# Binding a strand edge on Acetobacter DNA polymerase V

This site on Acetobacter DNA polymerase V posed a mixed chemical problem. An exposed strand offered backbone hydrogen bonds, while the surface around it mingled nonpolar patches with arginines and aspartates. A 66-residue minibinder had to cover the greasy parts without leaving polar groups buried and unpaired.

Target sequence, possibly a single domain: MSAYAGDRTTGFASPAADAIEGPIDLSDVLDLRRPSRYPVRVRGATFAARGILDGDVLIADTSGQQVSGQLVIACAAGQVLLAELRAQKGRWWLVSGDDSREPIRVDPTQDVDIWATVTGVVREKP

Starting binder: QTLWERLSARLARAIRAANKGGGPWPVEIEFVPLPDFSEEELDAKAEVFRPIFEKIIAKAEKRAAQ

Backbone model:
């Protein structure tokens, strides 16, 4: 292991100075081997104000605690959605990063439910 | 073709089909194929995710058929 800040490039021949005896396996770093976790890729930039950009990989976790303000992966009427979870007036809501869209009330009896929370974000490039 | 490969392919197809008619929210996520995990790791993950994915697939296929 090593945490490098640019200056490590002077001590190594390889541009991947953070690689230690073999490549760092992304699944180990993000703990994707945990049974409750699964990677999903972002398409679009609706949550760019939250620092979530197109092409980012989110770590979805089925065992996470649901907290207001957290990003979640939900299923609504047969579509899988990325949403912000909000508690308001005694109810849970799925809120889009696009403020022109109306929130959707979480209600499993109306086929609107949450299957995972987002616990991490990875960006693959420079 | 392994169980995970078939399940993953079916999930991707079902989500893509369900999104074809559009909806109130844009398509914002895509499921990523798992890394090359061991059979033990895949089995443990399957205990958690297979029922979840099958439920999502069923709902997505129902939406796509309407």
């Amino acid at each position: 292991m090593s945490a490098y800040a640019g200056d490590r490039t002077t001590g190594f021949a390889s541009p991947a100075a953070d690689a230690i005896e073999g490549p760092i396996d992304l699944s180990d770093v993000l703990d994707l081997r945990r049974p409750s976790r699964y990677p999903v890729r972002v398409r679009g930039a609706t949550f760019a104000a939250r620092g979530i950009l197109d092409g980012d990989v989110l770590i979805a976790d089925t065992s996470g605690q649901q907290v207001s303000g957290q990003l979640v992966i939900a299923c609504a009427a047969g579509q899988v959605l990325l949403a912000e979870l909000r508690a308001q007036k005694g109810r849970w809501w799925l809120v889009s990063g696009d403020d022109s869209r109306e929130p959707i009330r979480v209600d499993p009896t109306q086929d609107v439910d949450i299957w995972a929370t987002v616990t991490g974000v990875v960006r693959e490039k420079p | 073709q392994t169980l995970w490969e078939r399940l993953s392919a079916r999930l991707a197809r079902a989500i893509r089909a369900a999104n074809k008619g559009g909806g109130p929210w844009p398509v914002e996520i895509e499921f990523v194929p798992l890394p090359d995990f061991s059979e033990e790791e895949l089995d443990a993950k399957a205990e958690v995710f297979r029922p979840i994915f099958e439920k999502i697939i069923a709902k997505a296929e129902k939406r796509a058929a309407q």

Every structure and outcome here came from prediction, with nothing measured at the bench. Each design was compared with the template, the best binder up to that point. Residues belong to the binder unless marked as the target's.

## The second helix and its neighboring loops

Design 1 combined N19→T, G23→Y and F49→L, and scored far below the starting template. Loop residue N19 had hydrogen-bonded to target Q79, which G23 only grazed. F49, on the second helix, had rested against target S36, R37, Y38, T62 and W115. The variant could not be placed reliably, so its contacts offered no explanation.

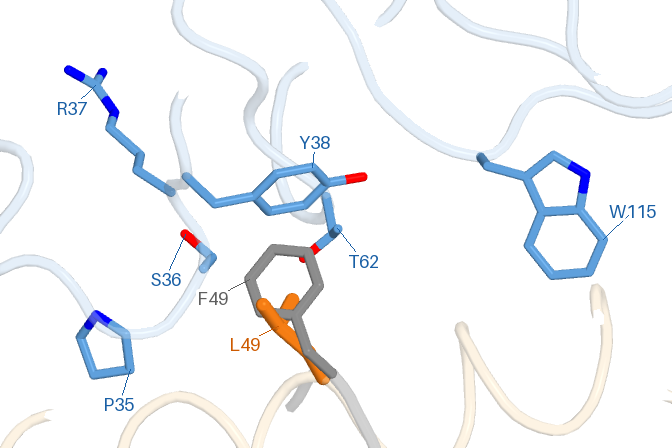
F49→L near target Y38, T62 and W115, with the old side chain gray, the new one orange and target residues blue. These views use one predicted model apiece and draw its polar contacts as dashes; the text follows the consensus of the predictions, so the two can differ.

With E30→K, F37→Q and R63→M, design 2 had much weaker predicted binding. Strand residue E30 had formed a salt bridge with target R43, loop residue F37 had covered target S27, L32 and R33, and R63 had hydrogen-bonded to target A77 and Q79. Lysine facing arginine suggested repulsion, but no trustworthy complex emerged to check this.

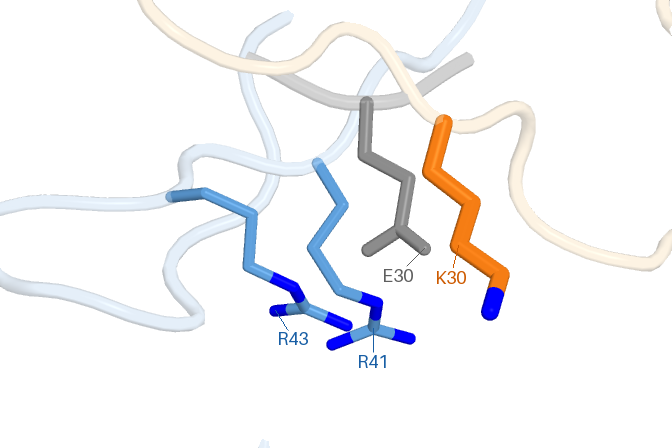
E30→K beside target R41 and R43.

Design 3, carrying G22→L, K45→M and I52→V, was predicted to be strongly deleterious. K45 had donated hydrogen bonds to the backbone of target L32, R34 and R37, which a methionine side chain cannot do. I52 had touched target T62 and W115, while G22 had skimmed target Q79. The new binding geometry remained uncertain.

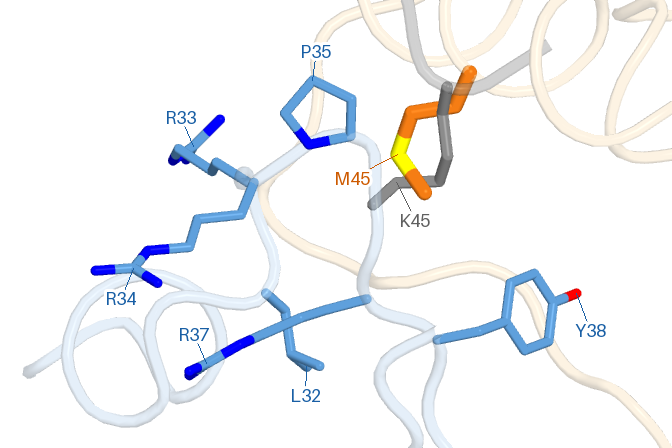
K45→M, laid onto the template's pose, near target L32, R34 and R37.

K45→I, A60→L and R63→L put design 4 far below the template. These second-helix changes removed the hydrogen-bond donors of K45 and R63 and enlarged an alanine beside target G78. Lost polar anchoring was a plausible cause, though again no dependable pose was found.

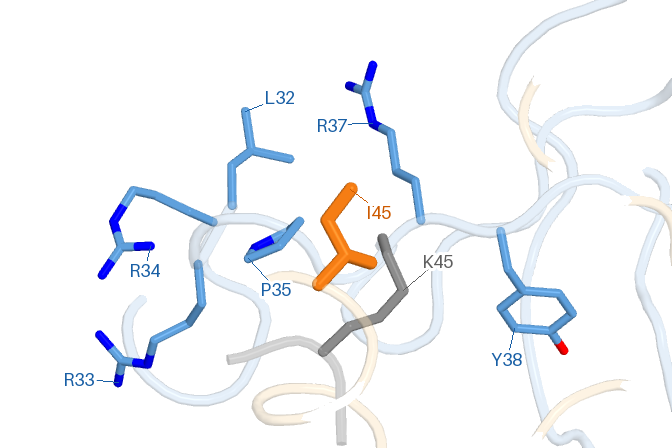
K45→I beside target L32, R34, P35 and R37.

## The tryptophan loop and the acidic rim

Design 5 made W25→M, E30→W and I56→L, and scored below the template. The binder shifted: W25 had nestled among target L81, L94, R101 and their neighbors, whereas M25 met target T46, F47 and L82. W30 leaned on target R41 but lost the backbone pairing there and the salt bridge to target R43. L56 kept target W115 and added C75.

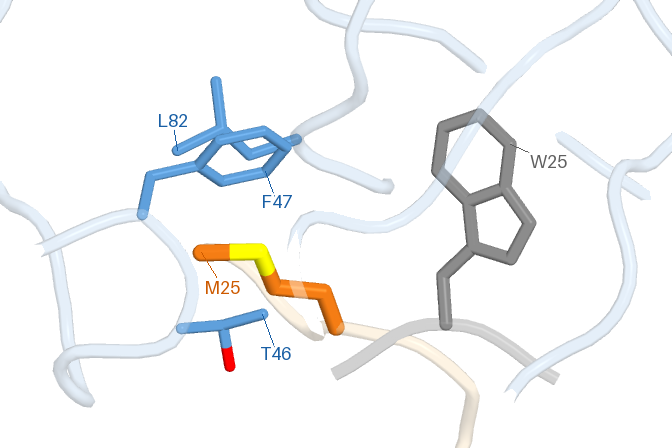
W25→M near target T46, F47 and L82, with the old binder laid onto the new pose.

Predicted binding was weaker for design 6, with I15→V, G22→D and K59→F. V15 still touched target V80, and D22 found no steady partner. F59 spread over target C75, A76, G78 and Q79 but gave up lysine's salt bridges to target D111 and D113. The added packing may not have repaid the lost charge pairing.

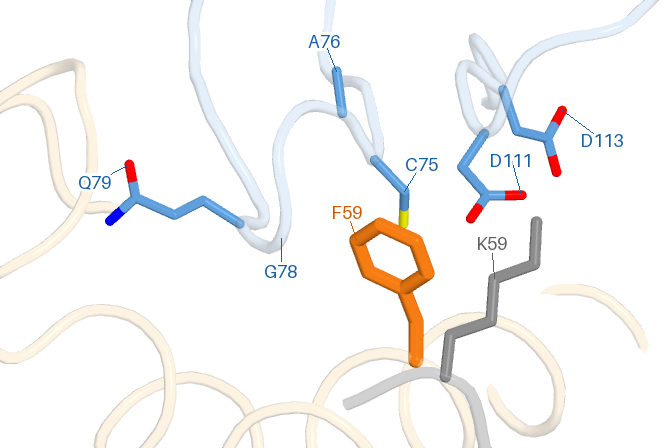
K59→F among target C75, G78, Q79, D111 and D113.

## The paired strand

Design 7 introduced G23→E, I29→L and V32→L, and scored above the template. E23 formed a salt bridge with target R101. L29 kept isoleucine's contacts with target I73, V80 and L82 while reaching V40, V42 and L81, suggesting a closer nonpolar fit. Binder L32 retained its backbone bonds and traded target V40 for V57. No change could be credited alone, and all were carried into the new template.

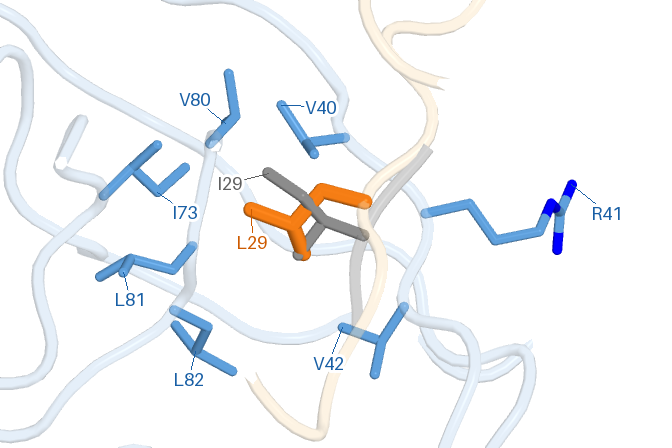
I29→L among target V40, V42, I73, V80 and L82.

In design 8, N19→S, L29→F and A44→M were together predicted to be very harmful. S19 lost the hydrogen bond to target Q79, F29 no longer reached target V42, and M44 stayed on target P35. The bridge from E23 to target R101 also broke. Perhaps the rigid ring fitted poorly, although most contacts at position 29 survived.

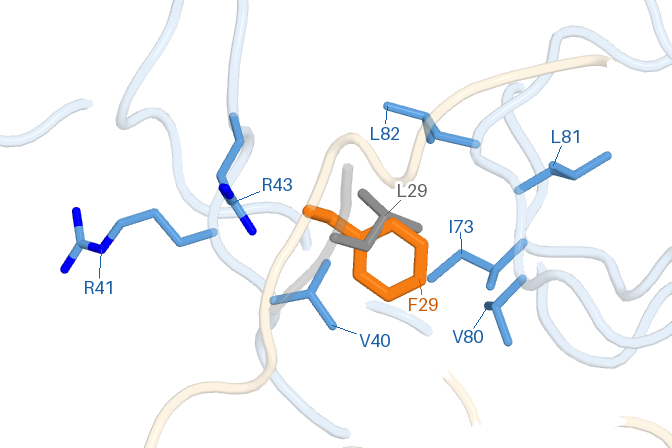
L29→F near target V40, I73, V80 and L82.

Design 9 changed the strand with L29→M, E30→D and F31→Y, and predicted binding was far weaker. M29 lost target V42, I73, L81 and L82. D30 held neither the backbone pairing with target R41 nor the bridge to R43, and Y31 left phenylalanine's place on target Y38, V40 and V80. This stretch appeared to have peeled away.

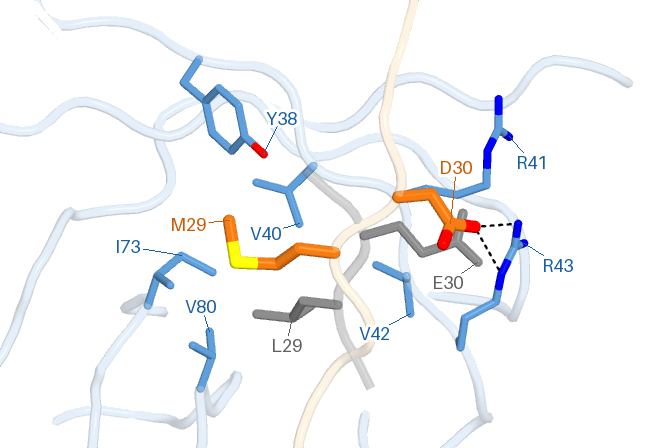
L29→M and E30→D along target V40, R41, V42 and R43.

## The helix face and the nonpolar patch

L29→D, F49→L and I52→V left design 10 scoring below the template. The pose moved and D29 made no lasting contact, consistent with the cost of burying a carboxylate among nonpolar groups. L49 kept target S36, Y38 and T62 but lost R37, while V52 remained on target W115.

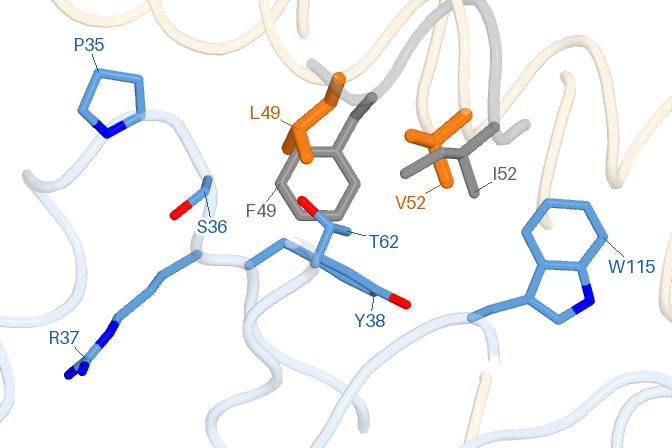
F49→L and I52→V near target Y38, T62 and W115.

Design 11, with F49→N, I56→V and A60→L, was predicted to be beneficial. N49 still touched target Y38 and now hydrogen-bonded to target T62 and the P35 backbone, apparently satisfying polar groups that phenylalanine could not. V56 exchanged target V80 for C75, while L60 reached target V80. The set became the template, despite losing the bridge from E23 to target R101. A60→L had also appeared in design 4, a reminder that a group's result need not describe each member.

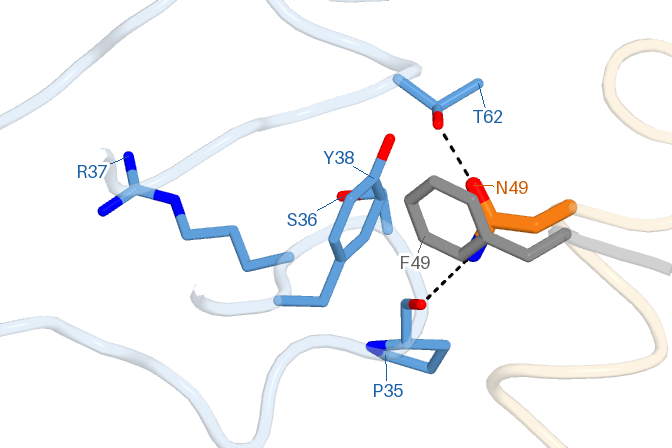
F49→N beside target P35, Y38 and T62.

## The loops flanking the strand

Design 12 carried W25→D, L32→M and F37→T, and scored about level with the template, which was retained. D25 left target L81, S96 and R101 for a backbone pairing with target A45. M32 kept leucine's contacts and added target V40, while T37 lost phenylalanine's packing. Either the aromatic contacts were dispensable or the new ones compensated.

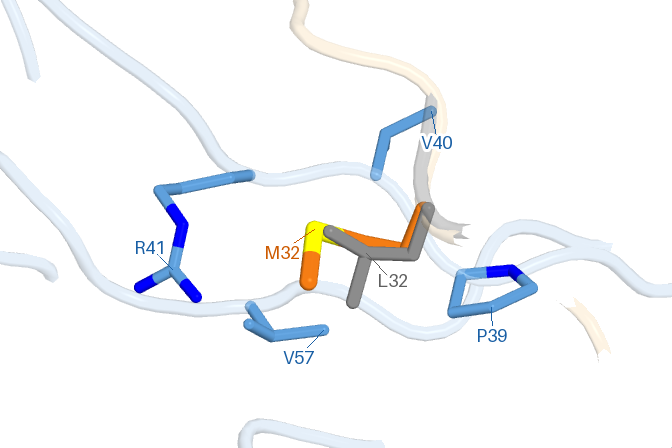
L32→M against target P39, V40, R41 and V57.

Predicted binding was stronger in design 13, with L11→A, P26→V and E28→N. A11 still touched target W115, and N28 kept the backbone pairing with target R43. V26 added target L81 to its contact with Q79. Nearby, W25 paired with the backbone of target L82, and E23 regained its bridge to target R101. Removing proline may have let the loop settle. This design became the template.

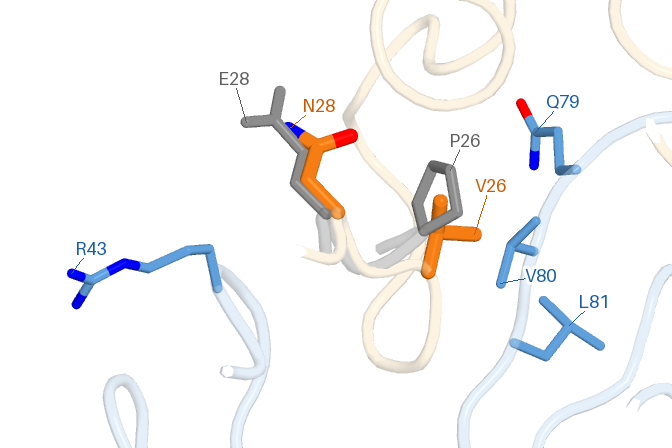
P26→V and E28→N near target R43, Q79 and L81.

## The aromatic contacts and the charged edges

Design 14 combined E30→D, F31→Y and V56→Y, and scored far below the template. The shorter D30 kept its backbone pairing and the bridge to target R43, but lost the bridge to R41. Y31 lost target W115, while Y56 gained hydrogen bonds to target D113 and the I114 backbone. These new bonds may have counted for less than the strand's side-chain fit.

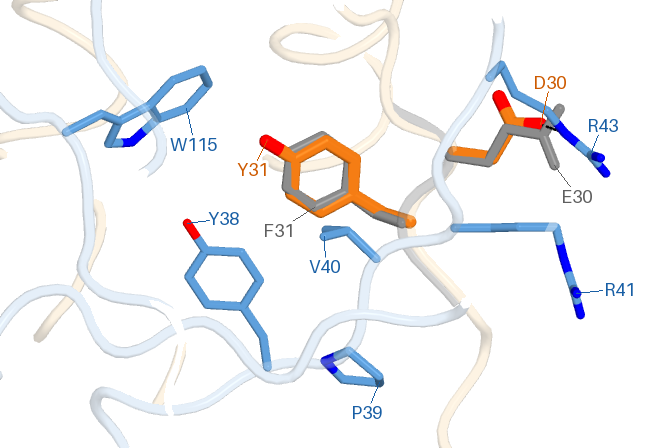
E30→D and F31→Y near target Y38, R41, R43 and W115.

L32→V, E41→D and A44→L were predicted to be neutral in design 15 and were not kept. V32 preserved the backbone pairing with target P39, D41 the bridge to target R33, and L44 the contact with target P35. E30 lost its bridge to target R41 here too, so that loss alone seemed insufficient to explain design 14.

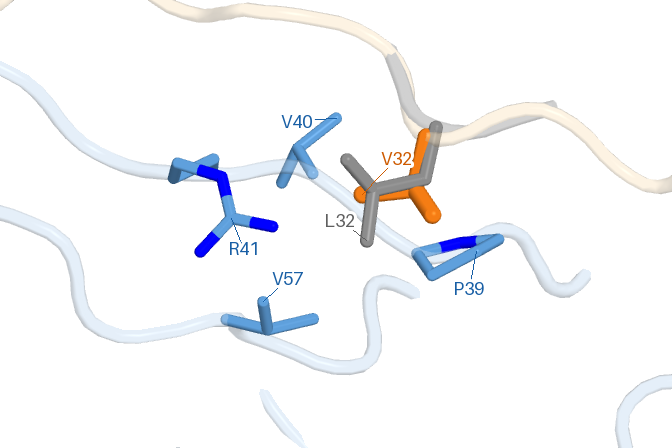
L32→V beside target P39, V40, R41 and V57.

Design 16, with D36→L, E41→H and A44→G, was predicted to be harmless but offered no gain, so the template stood. D36 had only brushed target R33, and L36 had no stable partner. H41 replaced the salt bridge to target R33 with packing and a hydrogen bond to its backbone. G44 nearly lost target P35. This edge appeared tolerant.

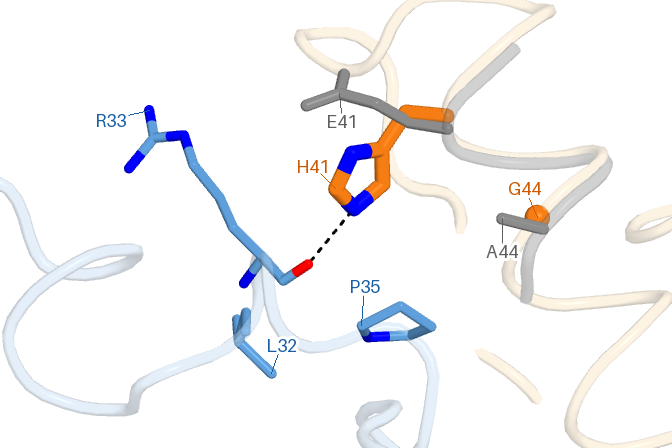
E41→H and A44→G near target L32, R33 and P35.

For design 17, A11→E, E23→S and K59→Y gave much weaker predicted binding. E11 lost target W115, and S23 could not form the salt bridge to target R101. Y59 packed broadly and hydrogen-bonded to the backbone of target G78 and D111, but surrendered the bridges to target D111 and D113. As in design 6, a ring seemed a poor substitute for this lysine.

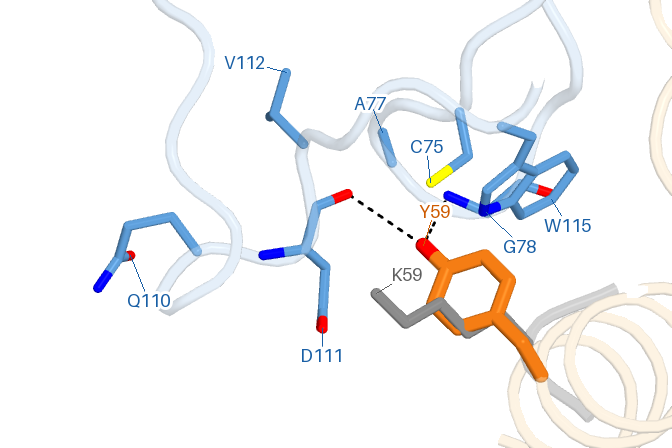
K59→Y among target C75, G78, D111 and W115.

Design 18 made W4→M, F37→E and K45→I, and scored below the template. M4 stayed on target Y38, while E37 disengaged. I45 touched target P35 but lost the hydrogen bonds to the backbone of target L32, R34 and R37. Because design 12 had tolerated losing the F37 packing, the missing lysine was the likelier cause, though it was not isolated.

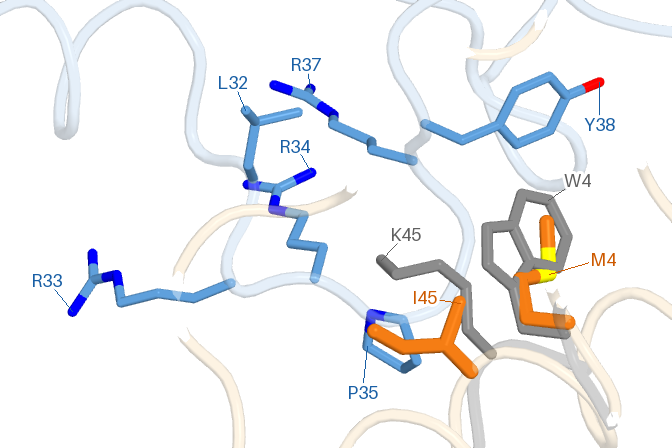
K45→I and W4→M near target L32, R34, P35, R37 and Y38.

## The whole interface

Design 13 was the best overall and scored far above the starting binder. It carried L11→A, G23→E, P26→V, E28→N, I29→L, V32→L, F49→N, I56→V and A60→L.

Final binder: QTLWERLSARAARAIRAANKGGEPWVVNLEFLPLPDFSEEELDAKAEVNRPIFEKVIAKLEKRAAQ

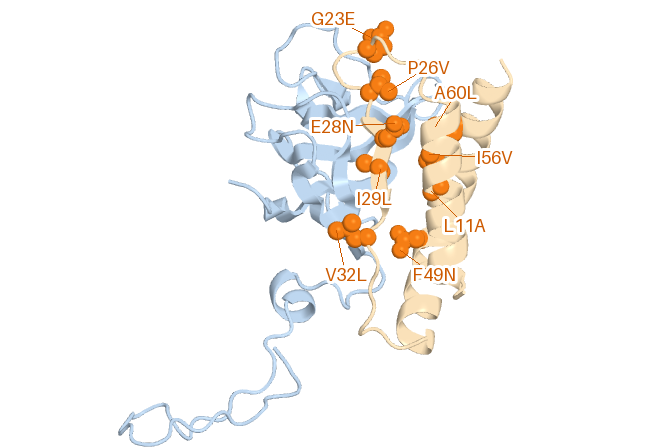
The final complex, with the target pale blue, the binder pale orange and side chains that differ from the start as orange spheres.

Since changes always came in groups, preferences at single positions remained inferences. The predictions favored a binder whose backbone paired with target V80, R43, R41 and P39 through positions 27, 28, 30 and 32. Along that stretch they favored leucine at 29 on target V40, V42 and I73, glutamate at 30 beside the target arginines, and phenylalanine at 31 against target Y38 and W115. In the preceding loop, they favored glutamate at 23 facing target R101 and valine at 26 on target L81.

On the second helix, the favored pattern was lysine at 45 for the target's backbone carbonyls, asparagine at 49 for target P35 and T62, aliphatic side chains at 52, 56 and 60, lysine at 59 for target D111 and D113, and arginine at 63 for target Q79. Positions 25, 32, 36, 37, 41 and 44 accepted some substitutions without a net predicted cost.

The predictions argued against phenylalanine, methionine or aspartate at 29, replacing E30, tyrosine at 31 alongside aspartate at 30, nonpolar residues at 45 or 63, and aromatic rings at 59.